The starting design is a 75-residue helical minibinder aimed at an FCP1 homology domain-containing protein from Selenomonas ruminantium. All structures and outcomes here come from computation, and none has been confirmed by experiment.

Target sequence: MKVIFLDVDGVLNSAQDGYSIRLKTDSHLKLLQYIVKETGAKIVLSSSWRIGFTPASKNLLARFKEYGLELMDCTPELSSVCRGDEIRKWLNDTECIVENFVILDDEANMAEFTEKNLVQTDTNVGLQEKEATKCIKMLNA

Starting binder: MTPEELDEEVERLSAEAGQLIAELKEKAKTASERGKRSAEYNIRRARDARLLAQTEGNLDPFRGAIERLKAELAQ

Here is the predicted structure of the unmutated complex.
Amino acid sequence: MKVIFLDVDGVLNSAQDGYSIRLKTDSHLKLLQYIVKETGAKIVLSSSWRIGFTPASKNLLARFKEYGLELMDCTPELSSVCRGDEIRKWLNDTECIVENFVILDDEANMAEFTEKNLVQTDTNVGLQEKEATKCIKMLNA
Amino acid sequence: MTPEELDEEVERLSAEAGQLIAELKEKAKTASERGKRSAEYNIRRARDARLLAQTEGNLDPFRGAIERLKAELAQ
Repeated sequence: MKVIFLDVDGVLNSAQDGYSIRLKTDSHLKLLQYIVKETGAKIVLSSSWRIGFTPASKNLLARFKEYGLELMDCTPELSSVCRGDEIRKWLNDTECIVENFVILDDEANMAEFTEKNLVQTDTNVGLQEKEATKCIKMLNA
Repeated sequence: MTPEELDEEVERLSAEAGQLIAELKEKAKTASERGKRSAEYNIRRARDARLLAQTEGNLDPFRGAIERLKAELAQ
């Protein structure tokens, strides 16, 4: 399978939209939908946006449903300061065969995955066409 | 505070935090490795506190995280 490790802040929102907890900027979700359409990738949430009972998590799931997007899983929450550690644990624990993956995130440090798997967004504008193109190329490689 | 007032205030504080986060990410590009880790830590704490504010109905941790972002930028 192909996997997108997805952050929310600075990807599906941005400084430009006030880091909206309502995820009010449609273009980011359209680009994520486009990546999934072109790759068949599964989405694993690698974010502090907790799934379940928070208004923010409900907003994320509602916006996903509008675009036919599904969340397959979340990375584990570790006490670590590095998101790369949480991704490594998910990859080690999964029974799925992961053939390719990308990390779609506005943060720079993803531990050993920084060089080969990170597609870093600009937090000021969020997910743009150039990052989507890079994700598709990496996932389909 | 009503749920509606809480949501509005979280959205407003999120805009303030977002501006500070963007500035801190820019400053961190030229920081030491320790400075980059400190910036990442404070950004993550602010984002977590924002999401928890809606769960717990208490904005004080989020306001505190914003003050820590300001302090990090002032260094």

The binder meets the target with its first two helices. Helix 1 lies along the target loop from G18 to R22, using D7, V10, E11 and A15, while its K25 reaches target D106 and T123. Helix 2 points R44, R47 and R50 at the target's acidic D9, E86, D106 and E107. Farther along, binder L51 rests against target S48 and W49, and binder Q54 against target P55.

Each step mutates the current lead, the best design so far. Mutations always refer to the binder, and target residues are marked as such.

## Step 1: Position 11

Which direction does binding move with E11I?

Prediction: Downward.

In helix 1, E11 hydrogen-bonds to target S20 and the backbone of target I21. Isoleucine's side chain can do neither, and the variant has no reliable docked position. This loop probably needs a polar partner here, so E11 stays.

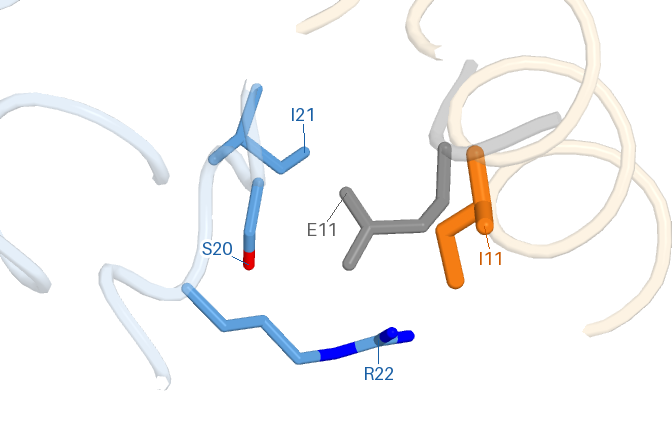
E11I near target S20, I21 and R22, overlaid on the earlier pose, with the old side chain gray, the new one orange and target residues blue. Throughout, dashed lines are the polar contacts of just the one model drawn; a bond that most other predictions lack is treated as absent in the text.

## Step 2: Positions 48, 54 and 55

Are D48H, Q54A and T55D together bad news for binding?

Prediction: Yes, they're bad news.

On helix 2, D48 and T55 only graze target S48 and T54, respectively, while Q54 leans on target P55. Alanine may be too short to keep that contact, but the variant's placement is uncertain and the mutations can't be separated. All are dropped.

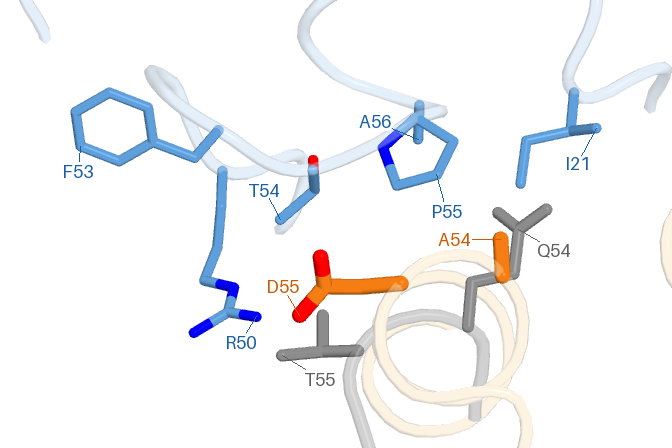
T55D and Q54A with target I21, R50, F53, T54, P55 and A56.

## Step 3: Position 51

In which direction does L51M push binding?

Prediction: Upward, by a lot.

Methionine keeps leucine's contacts with target S48 and W49 and also reaches target I51 and A56. Its longer, unbranched side chain seems to fill this largely nonpolar patch better. Helix 1 gains too: E8 forms a salt bridge with target R22, E11 packs against target I21, and S14 hydrogen-bonds to the backbone of target Y19. This becomes the current lead.

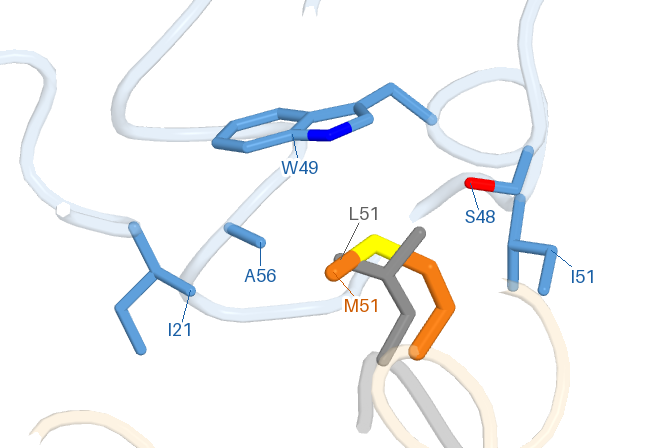
L51M with target I21, S48, W49, I51 and A56.

## Step 4: Positions 7, 15 and 54

Is binding impaired by D7S, A15S and Q54E?

Prediction: Yes, severely.

D7S removes a charge paired with target R22. A15S adds a hydroxyl where the binder sits snugly against target G18, and Q54E puts a charge beside nonpolar target P55. Any of these could contribute, and no trustworthy pose emerges to tell them apart. The current lead stands.

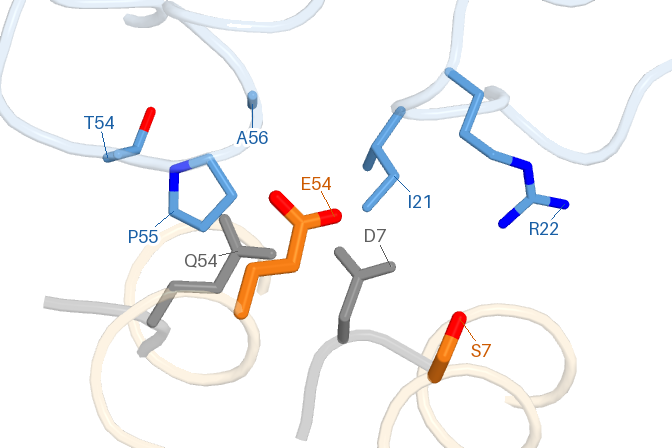
Q54E and D7S with target I21, R22, T54, P55 and A56.

## Step 5: Positions 11, 25 and 44

Should I expect E11D, K25R and R44T to boost binding?

Prediction: No, expect a steep decline.

The variant can't be placed with confidence. Aspartate may fall short of E11's partners, target S20, I21 and R22. Arginine is bulkier than K25, which fits against target D106 and T123. Threonine cannot replace R44's salt bridge to target E86 and is unlikely to reach the backbone of target S80. None is kept.

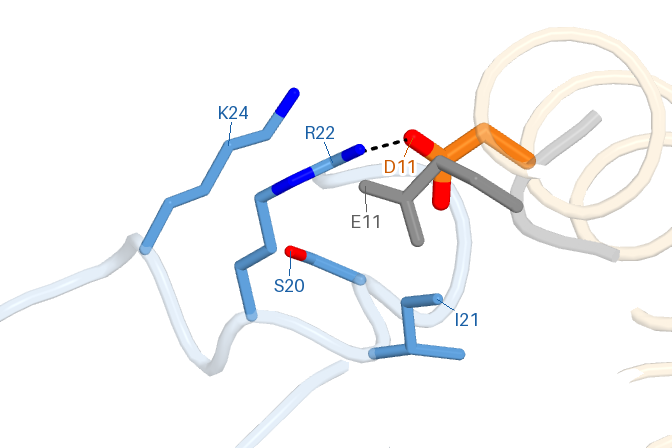
E11D with target S20, I21, R22 and K24.

## Step 6: Position 40

Is E40R harmful or helpful to the complex?

Prediction: Very harmful.

Both glutamate and arginine merely brush target N109 from helix 2. Elsewhere, E8 loses its salt bridge to target R22, and M51 loses touch with target I51. The local contacts don't explain so large an effect. E40 remains.

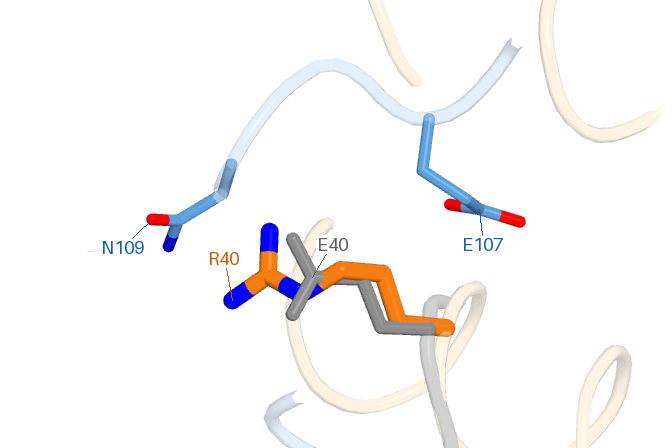
E40R with target E107 and N109.

## Step 7: Position 19

Which direction does binding move with Q19D?

Prediction: Sharply downward.

Q19, on helix 1, has only faint contact with target A15 and Y19, yet with aspartate there the binder finds no dependable pose. Those contacts offer no clear reason, and the current lead is unchanged.

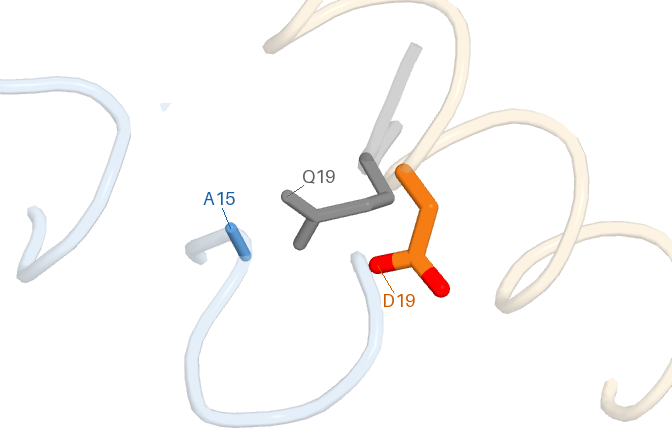
Q19D beside target A15.

## Step 8: Positions 7, 19 and 54

Is the combination of D7E, Q19D and Q54F bad news for binding?

Prediction: No, it's good news.

The longer E7 keeps the salt bridge to target R22 and adds a hydrogen bond to target N59. F54 spreads across target I21, T54 and P55, a surface that plausibly suits an aromatic ring, where glutamine touched only the proline. Binder R44 also picks up target V81.

D19 is as peripheral as Q19 was. Since Q19D fared badly alone, the gain probably comes from one or both of its companions, or from the combination. All three enter the current lead.

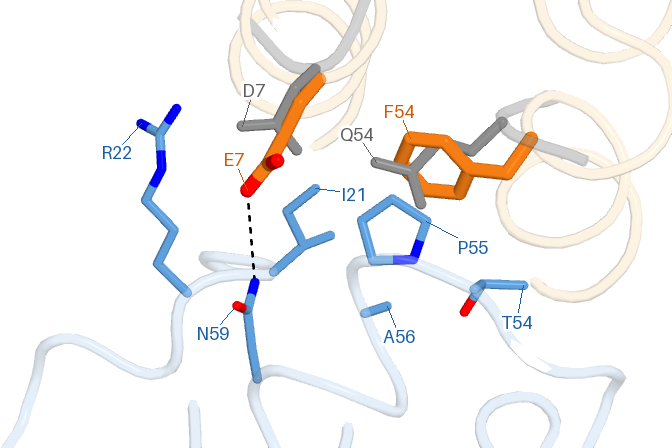
Q54F and D7E with target I21, R22, T54, P55, A56 and N59.

## Step 9: Positions 25, 50 and 54

In which direction do K25E, R50N and F54N push binding?

Prediction: Far downward.

K25E places an acid beside acidic target D106, R50N gives up the salt bridge to target D9, and F54N replaces the ring with a small polar group. Each is a plausible liability, though the docking is too uncertain to say which matters most. The variant is set aside.

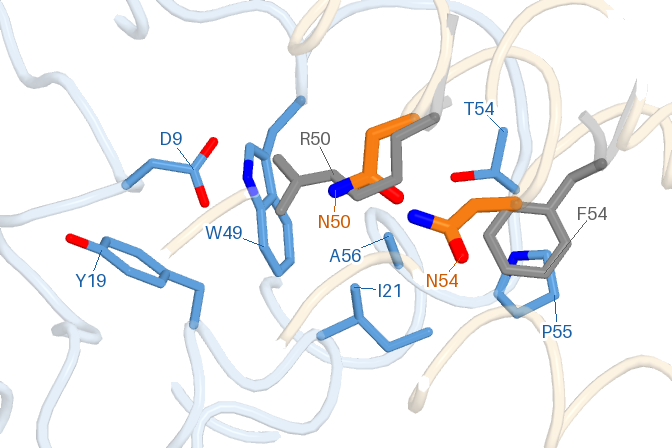
F54N and R50N, overlaid on the earlier pose, with target D9, Y19, I21, W49, T54, P55 and A56.

## Step 10: Positions 7, 22 and 51

Is binding impaired by E7L, A22K and M51A?

Prediction: Yes, badly.

L7 packs against target I21 and R22 but forfeits the salt bridge and the hydrogen bond to target N59. K22 reaches target A15 and N124, where alanine made little contact. A51 withdraws from methionine's patch and just skims target S48.

Binder E8 and S14 also lose their polar links, and binder A15 no longer packs against target G18. Binder R44 gains a hydrogen bond to the backbone of target V81 but nears the positive target R83. The new contacts apparently can't make up for the losses, and the current lead holds.

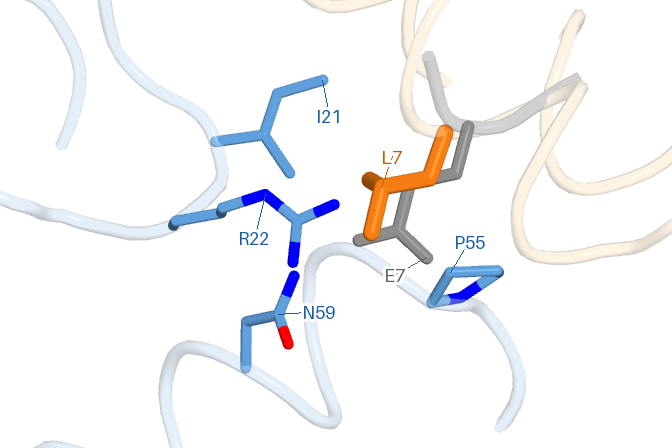
E7L with target I21, R22, P55 and N59.

## Step 11: Positions 50, 51 and 64

Should I expect R50L, M51L and G64A to boost binding?

Prediction: No, expect a large drop.

R50L removes the charge facing target D9, and M51L undoes step 3. G64, in helix 3, has no consistent contact with the target. The first two are the likelier causes, but the model settles on no convincing arrangement. Nothing carries forward.

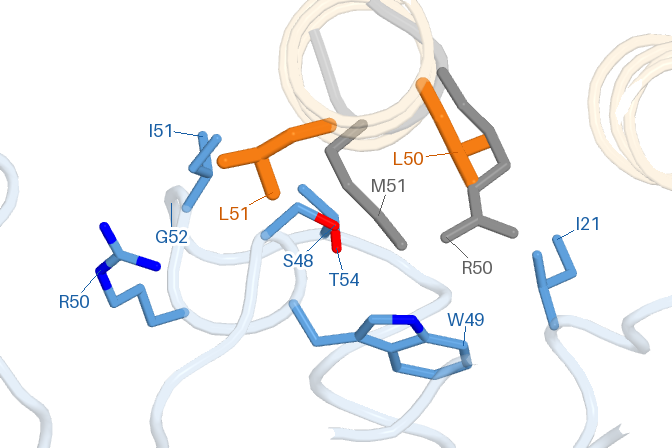
M51L and R50L, overlaid on the earlier pose, with target I21, S48, W49, R50, I51, G52 and T54.

## Step 12: Position 40

Is E40F harmful or helpful to the complex?

Prediction: Strongly harmful.

E40 lightly touches target E107 and N109. Phenylalanine finds no lasting contact, and binder K25 stops packing against target D106. As with arginine, the visible changes seem too small to account for the result. E40 is retained.

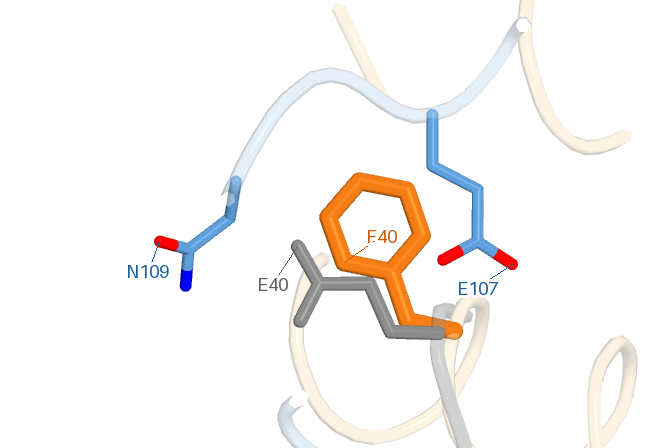
E40F with target E107 and N109.

## Step 13: Positions 7, 25 and 40

Which direction does binding move with E7L, K25E and E40D?

Prediction: Steeply downward.

E7L removes an acid from target R22, K25E brings one up to target D106, and E40D shortens the side chain near target N109. The pose is doubtful and no mutation is isolated, although the first two both work against the target's charges. The current lead stays.

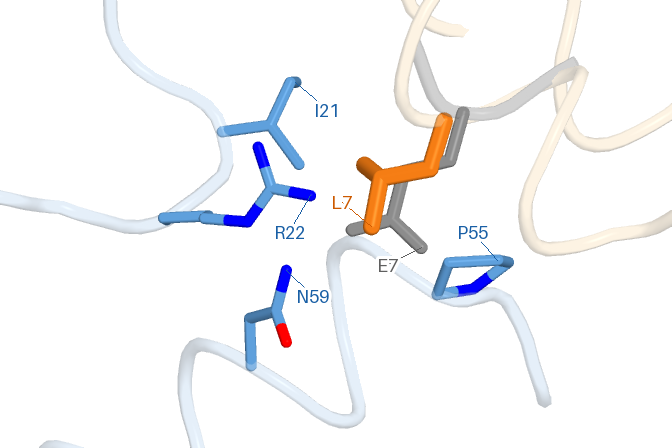
E7L with target I21, R22, P55 and N59.

## Step 14: Position 14

Is S14D bad news for binding?

Prediction: Yes, very bad news.

The small hydroxyl of S14 hydrogen-bonds to the backbone of target Y19. Aspartate is larger, charged and normally unable to donate a hydrogen bond, so it may fit poorly against this loop. No credible pose results, and serine is kept.

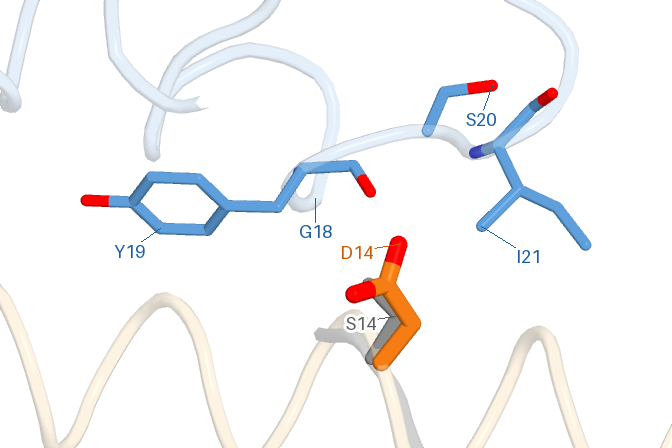
S14D, overlaid on the earlier pose, with target G18, Y19, S20 and I21.

## Step 15: Position 25

In which direction does K25M push binding?

Prediction: Upward.

Methionine gives up lysine's hydrogen bond to the backbone of target D106 but still packs against target D106 and T123. That suggests a long, slender side chain matters more here than a positive charge. Binder E40 now packs against and hydrogen-bonds to target N109, and binder R47 gains a backbone hydrogen bond with target S48, while E7 loses its link to target N59. M25 joins the current lead.

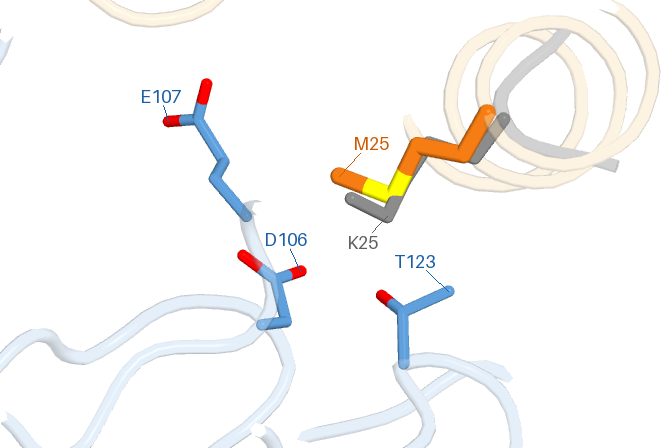
K25M with target D106, E107 and T123.

## Step 16: Positions 15, 47 and 54

Is binding impaired by A15Y, R47A and F54M?

Prediction: Yes, heavily.

Tyrosine may crowd the close backbone contact between binder A15 and target G18. R47A removes salt bridges to target D106 and E107, and F54M takes the ring away from target P55. With the binder's position unresolved, the causes remain entangled. These mutations are discarded.

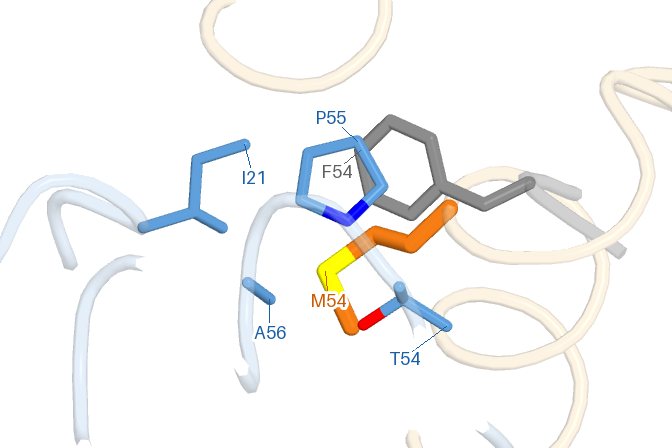
F54M, overlaid on the earlier pose, with target I21, T54, P55 and A56.

## Step 17: Positions 8, 51 and 54

Should I expect E8Q, M51Y and F54A to boost binding?

Prediction: No, expect a major decline.

Neutral Q8 loses the salt bridge to target R22. Y51 keeps target S48, W49 and A56 but trades target I51 for T54, and A54 hardly reaches target P55. Binder E7 gains contacts with target I21 and N59, but binder S14 and R47 lose hydrogen bonds and binder D48 leaves target I51. Lost charge pairing and thinner packing may both contribute. The current lead is unchanged.

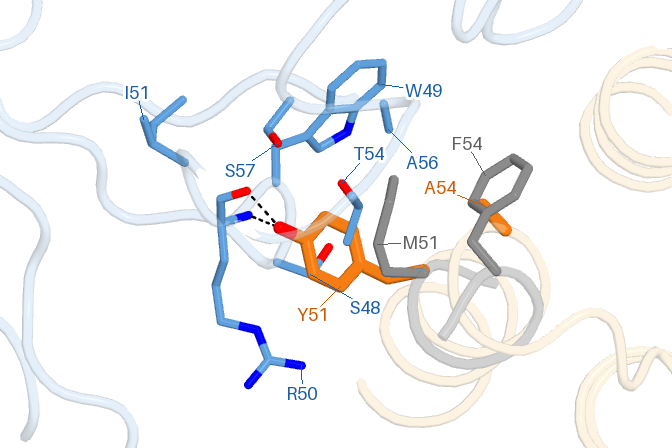
M51Y and F54A with target S48, W49, R50, I51, T54, A56 and S57.

## What this target wants

The best design comes from step 15 and carries D7E, Q19D, K25M, L51M and Q54F. It has a confidently modelled interface and is predicted to bind far better than the start.

Final binder: MTPEELEEEVERLSAEAGDLIAELMEKAKTASERGKRSAEYNIRRARDARMLAFTEGNLDPFRGAIERLKAELAQ

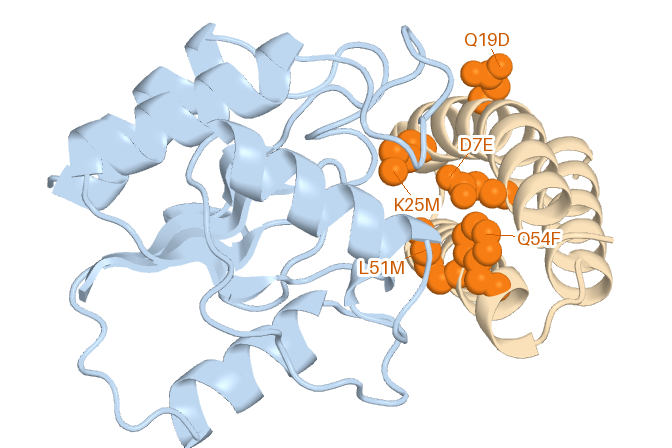
The final complex, with the target pale blue, the binder pale orange and side chains that differ from the start as orange spheres.

On helix 1, the predictions favor glutamates at 7, 8 and 11 around target R22, with E11 also hydrogen-bonding to the loop. They favor small residues, S14 and A15, against target Y19 and G18, and methionine at 25 against target D106 and T123.

On helix 2, they favor methionine at 51 beside target W49, I51 and A56, the clearest single gain, and phenylalanine at 54 over target I21, T54 and P55. The best design also keeps E40 by target N109, and arginines at 44, 47 and 50 facing the target's acids. The case for those arginines, E7, E8, A15 and F54 rests on contacts and combined mutations, so it is less direct.

The predictions argue against isoleucine at 11, aspartate at 14, and arginine or phenylalanine at 40. More tentatively, avoid an acid at 25, removing the paired charges, or shrinking 51 and 54. D19 is present in the best design, but nothing shows that it helps.